Mutating a Minibinder Against a DUF5655 Domain

The binder covers a patch of beta strands and flanking loops on a DUF5655 domain-containing protein from Erythrobacteraceae. Small and nonpolar side chains line the strands, with charged and polar groups around them. The structures are computer models, and the effects on binding are predictions drawn from their interfaces, not measurements.

The target sequence is: MSVENFDHSCDRLSAIVDKALYDRLAWERNVGPKLERLVGLLKGAFAAREEFELSEEGATRDIKRYVIKVHGNRVLAVSVTIHNGQAVMAGGEIERSRFAVAHVEPITADPDAIDEEWMARALQSIFARVNPRNTGGEEAADNQAYNQHPQAASE

The starting binder, a helical protein of 87 residues, is: MFEGLTKEDLYNEENIRKFFSSPELAREFMKFVFEKFGKEYFKEYLRILGLDVDVDDPEDVRNILDAAADFRSLFIFLWRENLERLR

Predicted starting complex, target first:
Amino acid sequence: MSVENFDHSCDRLSAIVDKALYDRLAWERNVGPKLERLVGLLKGAFAAREEFELSEEGATRDIKRYVIKVHGNRVLAVSVTIHNGQAVMAGGEIERSRFAVAHVEPITADPDAIDEEWMARALQSIFARVNPRNTGGEEAADNQAYNQHPQAASE
Amino acid sequence: MFEGLTKEDLYNEENIRKFFSSPELAREFMKFVFEKFGKEYFKEYLRILGLDVDVDDPEDVRNILDAAADFRSLFIFLWRENLERLR
């Protein structure tokens, strides 16, 4: 009897006793190292960028949530997860932030194929969707809208 | 905006894209599901998306609401990847 046959028997018995707990354990065992590698790549991407700071905030069991600060400002969030065996990264807009993050399809890859270059391209794709909510150009557009409001009468 | 929604409406692609169109709407939608249909339904709804949440832990629920608000693109993706299998 091989070690593989014994492991299969253990898995079967574990799932029979409590499928939900077994499924969670199996997920953590399979996903944990992959998620740690993906997070390591994310953190490493900013090694030469002292104005950038990552903060893990409000992670769930399945979704690692990182807030990216630039010059001390909370600019965007990124999610890191393993879903159906794939690495999935998505950009996120922080509520009441000075910055908007437009929708972009999450970036996916085989966790065994990700590297520093992939992470850089993924972050590049997400960063391209970040814009200030009230830029000088937006302020000019808002001035046109404000000119239709009482306070615009100060023109 | 969520009044009158049925459970079937929660699996409609056009509705999902609308509910996740902003951080505020996404948070309000997830709160609505939790409050209207109860914590066990909320748990099962999230499990369809491949997410495991402890609905008896207020911090875990808060964190999933924060994730839904922040990562609406992810939630739309998860919905697409999983909901066609179920209903």

All mutations are in the binder. Each mutant is made from the template, the best design so far, and compared with it.

The first mutant combines G50L, I64N and D70Y, and what they do, by prediction, is reduce binding sharply. In the template, binder Gly50 grazes target Asp62 and His83, Ile64 rests on target Thr60, and Asp70 forms a salt bridge with target Arg65. The mutations add bulk, make a nonpolar side chain polar and remove a charge. The mutant has no reliable pose, and their effects cannot be separated.

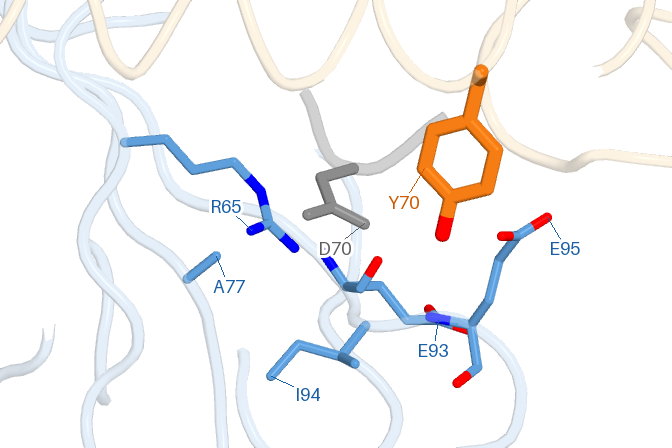
D70Y laid onto the template's pose near target Arg65 and Glu93, with the old side chain gray, the new one orange and target residues blue. Dashes in these pictures mark polar contacts in a single prediction; a bond that most other predictions lack is treated as absent in the text.

Given L74E, the next mutant is expected to fall far short of the template in binding. Binder Leu74 packs against target Ile63. Glutamate trades that contact for a hydrogen bond to target Ser79, and binder Asp52 stops packing on target Arg61. One hydrogen bond probably cannot repay the cost of putting a charge in nonpolar surroundings.

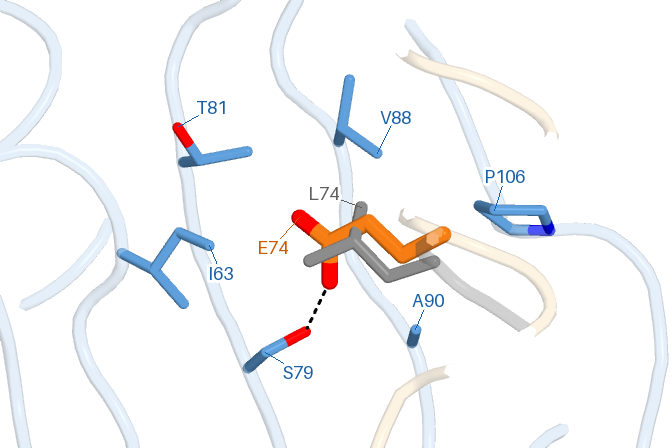
L74E with target Ile63, Ser79 and Thr81.

Here L51E, N63L and A69H together lower predicted binding greatly. Binder Leu51 normally lies against target Asp62 and Ile63, Asn63 hydrogen-bonds to the backbone of target Ala59, and Ala69 makes no lasting contact. No dependable pose emerges. Glutamate might be repelled by target Asp62, and leucine cannot supply the amide's hydrogen bond, but neither change is tested alone.

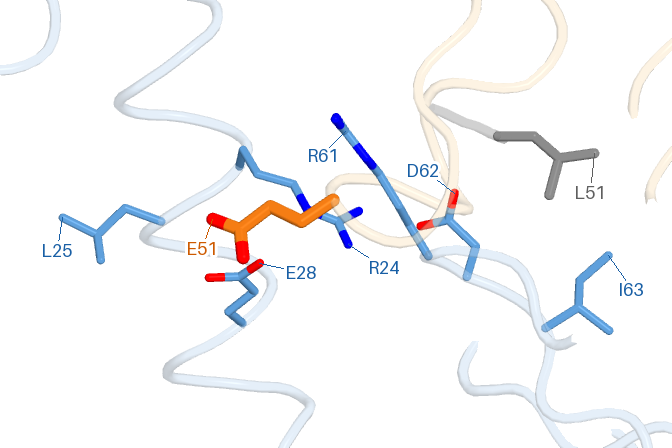
L51E laid onto the template's pose beside target Arg61, Asp62 and Ile63.

The F71H mutant is built from the same template and is predicted to be much the weaker binder. Binder Phe71 spreads across target Arg65, Ala77, Val78, Ser79, Gly91 and Gly92. Histidine gains a hydrogen bond to Ser79 but loses the glycines. Glycine leaves the strand backbone exposed, and a broad nonpolar ring probably covers this flat surface better than a smaller polar one.

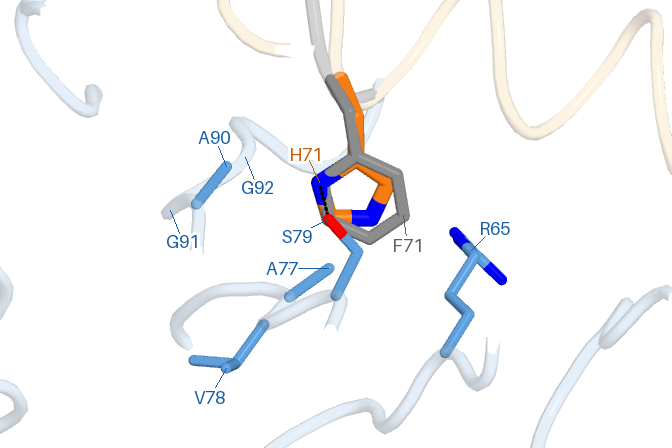
F71H with target Arg65, Ser79, Gly91 and Gly92.

Predicted binding after F77Y, N82E and R85E is stronger. Binder Tyr77 packs on target Val88, Pro106 and Thr108, just as phenylalanine does. Where Asn82 hydrogen-bonds to target His83, Glu82 also packs against it and adds a hydrogen bond to target Asn84. Binder residue 85 only brushes that asparagine before and after, while Ser73 loses a hydrogen bond to the backbone of target Val104. The longer reach of Glu82 is a plausible benefit, though the credit belongs to the set. This mutant becomes the template.

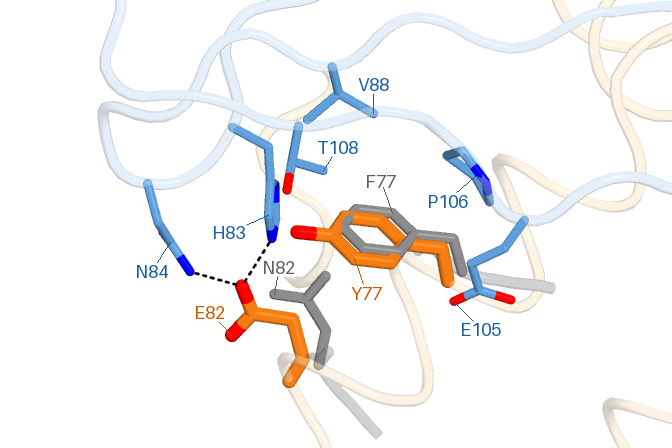
F77Y and N82E with target His83, Asn84, Val88, Pro106 and Thr108.

It would seem that D70L, S73W and E85H leave predicted affinity much lower. Leucine replaces the salt bridge from binder Asp70 to target Arg65 with packing on that arginine and target Ala77. Binder Ser73 touches target Pro106, whereas tryptophan packs on and hydrogen-bonds to target His103. Binder residue 85 remains peripheral, and Leu51 loses contact with target Asp62. The new packing may be a poor exchange for the charge pair.

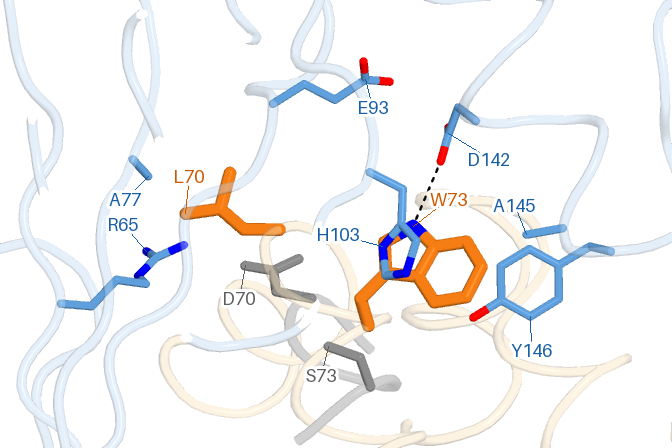
D70L and S73W with target Arg65, Ala77 and His103.

What F71H, Y77F and E82N do in the model is reduce binding. The latter two restore starting residues: binder Phe77 keeps the same partners, while Asn82 retains only the hydrogen bond to target His83. Binder His71 touches target Arg65 and hydrogen-bonds to Ser79, but misses the rest of the phenylalanine's patch. Added packing between binder Asp70 and target Arg65 apparently does not compensate.

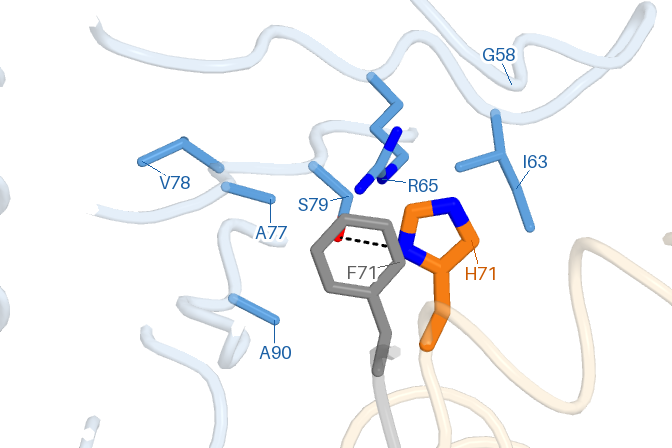
F71H with target Arg65, Ala77, Val78 and Ser79.

Given F71D, L78Q and E82L, the mutant is expected to bind far less well than the template. Its placement on the target is uncertain. Aspartate replaces the ring on the strands with a small charge, glutamine replaces a leucine that packs on target His83, and the new leucine cannot hydrogen-bond to target His83 or Asn84. Any of these could contribute.

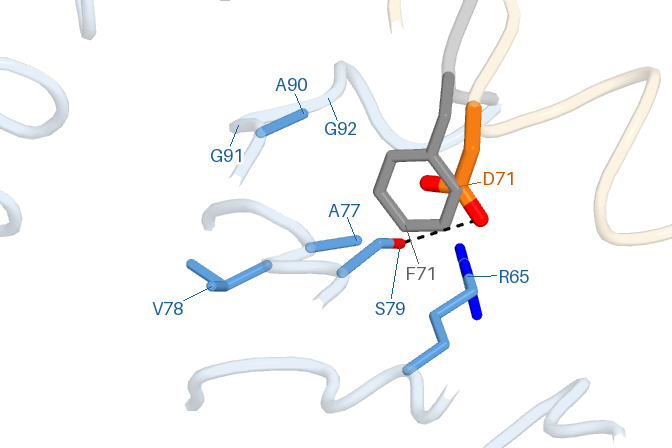
F71D with target Arg65, Ser79, Gly91 and Gly92.

Here R47D, L49K and R80N lower computed binding steeply, and the model finds no convincing pose. In the template, binder Arg47 scarcely reaches target Asp23, the backbone of Leu49 hydrogen-bonds to target His83, and Arg80 pairs with target Glu105. Asparagine cannot form that salt bridge, and lysine might disturb the helix that positions the backbone bond. The individual costs are unknown.

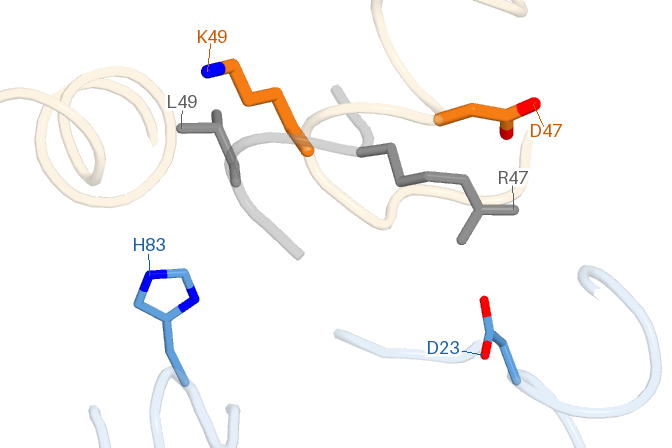
L49K and R47D with target Asp23 and His83.

The L74F mutant, built from the current template, is predicted to be the weaker binder by a wide margin. The leucine packs on target Ile63, but with phenylalanine the binder has no trustworthy pose. Both side chains are nonpolar, so the likely difficulty is fitting a larger, rigid ring into the space.

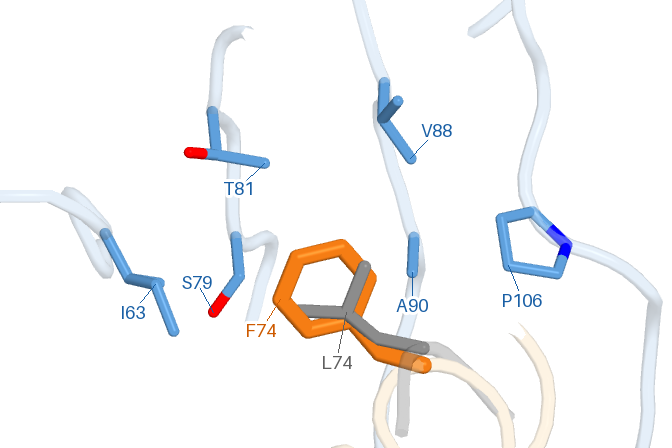
L74F with target Ile63, Ser79 and Val88.

Predicted binding after F71H alone is weaker in this template too. Binder His71 keeps target Arg65 and Ser79 but gives up Ala77, Val78 and the glycines, while binder Asp70 gains packing on the arginine. The loss therefore needs no accompanying change at binder positions 77 and 82, and it again suggests that coverage of the strands matters.

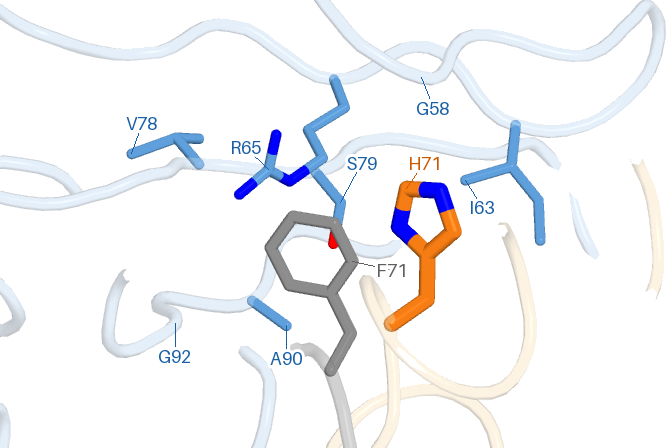
F71H with target Arg65, Val78, Ser79 and Gly92.

It would seem that L74I leaves modelled affinity far lower. Isoleucine packs on target Ser79 and Ala90 instead of Ile63. Elsewhere, binder Arg47 approaches the like charge of target Lys19, and binder Glu24 moves away from target Glu95. Isoleucine matches leucine in size but branches closer to the backbone. Together with the glutamate and phenylalanine results, this suggests that the site selects for shape as well as nonpolar character.

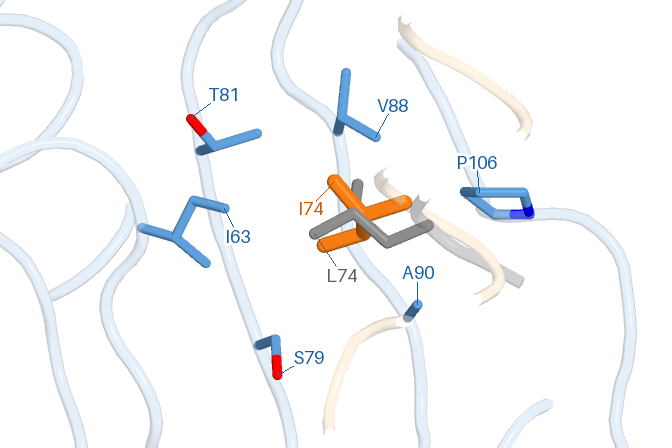
L74I with target Ile63, Ser79 and Ala90.

What F71K is predicted to do is weaken binding severely, and no pose can be assigned with confidence. Lysine lacks the flat face that phenylalanine lays over the strands, and it could bring a positive charge close to target Arg65. As with histidine, poorer coverage is a reasonable explanation.

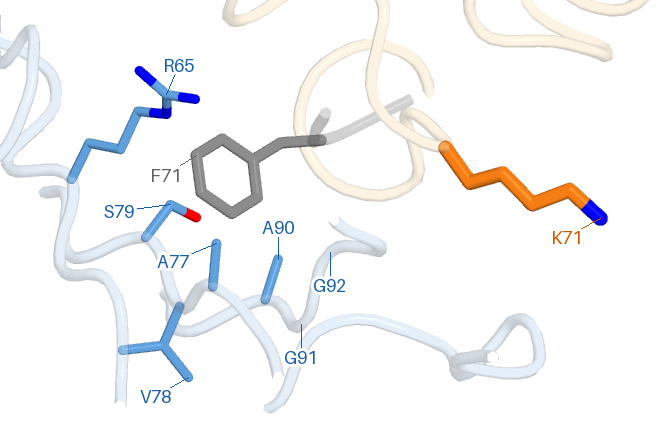
F71K laid onto the template's pose near target Arg65, Ser79 and Gly92.

Given D52H, F71L and F75V, the mutant is expected to bind much more weakly, and it has no well-defined pose. Binder Asp52 normally forms a salt bridge with target Arg61, which a mostly neutral histidine is unlikely to replace. The other mutations shrink the side chains covering the strands and target Ile63. This combination cannot show whether leucine alone would serve at binder position 71.

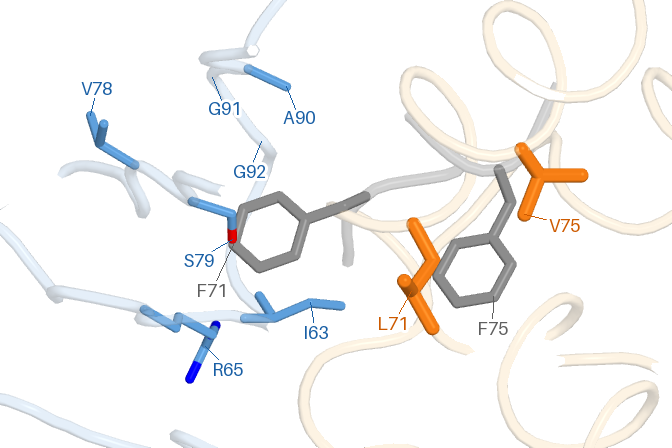
F71L and F75V with target Ile63, Arg65 and Ser79.

Here L51R, N63P and E82Q lower predicted binding drastically, leaving the pose unresolved. Arginine puts a charge where binder Leu51 packs on target Asp62 and Ile63. Proline replaces the asparagine that touches target Gly58 and may distort its own helix. Glutamine removes the charge beside target His83 and Asn84. No single cause can be picked out.

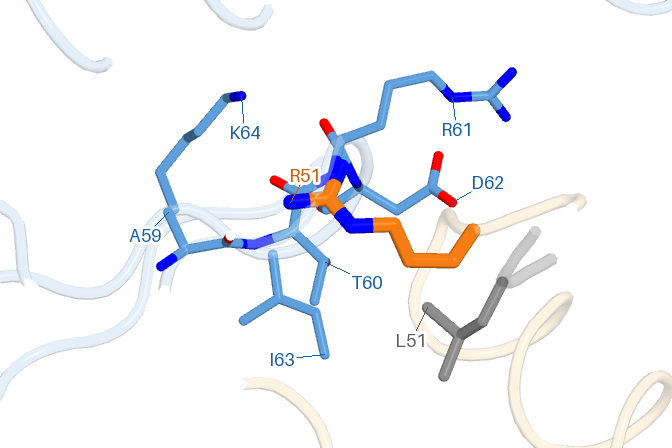
L51R laid onto the template's pose beside target Arg61, Asp62 and Ile63.

The N63H mutant is made from the same template and is computed to be a far weaker binder. Histidine packs on target Gly58 as asparagine does, so the local contacts do not explain the result. Farther away, binder Ser73 gains packing on target His103, while binder Glu24 and Arg27 leave target Glu95, breaking the arginine's salt bridge. The ring may shift how the binder sits.

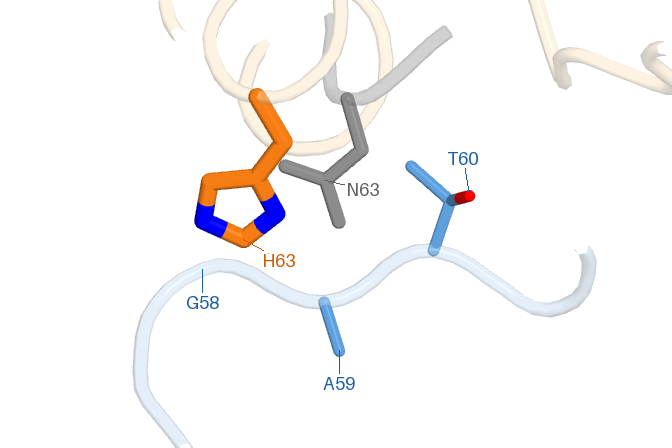
N63H with target Gly58, Ala59 and Thr60.

Predicted binding after E81K is stronger, and the mutation is kept. Glutamate and lysine alike make only glancing contact with target His83, so no new contact accounts for the gain. Reversing the charge may improve the electrostatic balance next to binder Glu82 and Glu85, but this is conjecture.

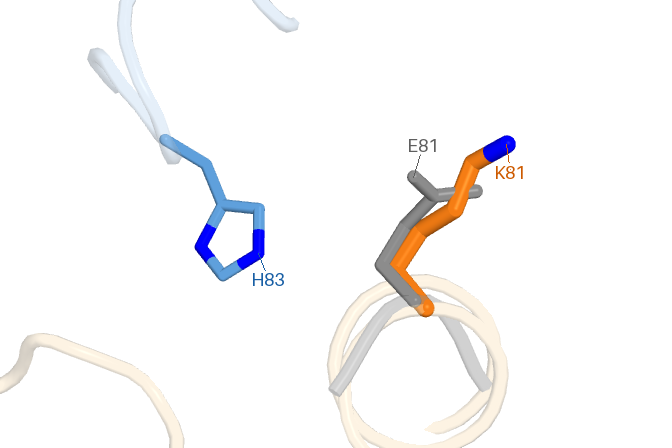
E81K with target His83.

The best design carries F77Y, E81K, N82E and R85E, all in the binder's last helix. It is predicted to bind better than the starting design, and its interface is modelled with confidence.

Its sequence is: MFEGLTKEDLYNEENIRKFFSSPELAREFMKFVFEKFGKEYFKEYLRILGLDVDVDDPEDVRNILDAAADFRSLFIYLWRKELEELR

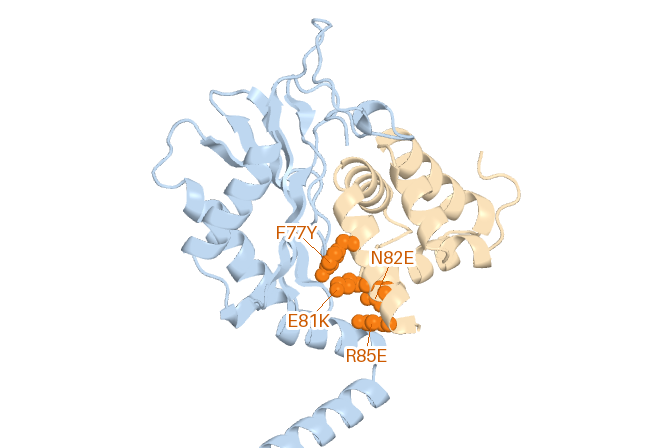
The final complex, with the target pale blue, the binder pale orange and side chains that differ from the start shown as orange spheres.

For this target, the predictions favor a closely fitted nonpolar center: phenylalanine at binder position 71 over the strands, and leucine at 74 against target Ile63. They disfavor histidine or lysine at 71, glutamate, phenylalanine or isoleucine at 74, and histidine in place of binder Asn63. Binder Leu51, Ile64, Phe75 and Leu78 extend the packing, while Asp52, Asp70 and Arg80 pair with target Arg61, Arg65 and Glu105. These seem worth preserving, although they are mutated only in combinations, as does the salt bridge from binder Arg27 to target Glu95. The predicted gains come in the last helix, from lysine at 81 and from the joint introduction of tyrosine at 77, over target Val88, Pro106 and Thr108, and glutamates at 82 and 85, which in the final model hydrogen-bond to the target's polar edge at His83 and Asn84.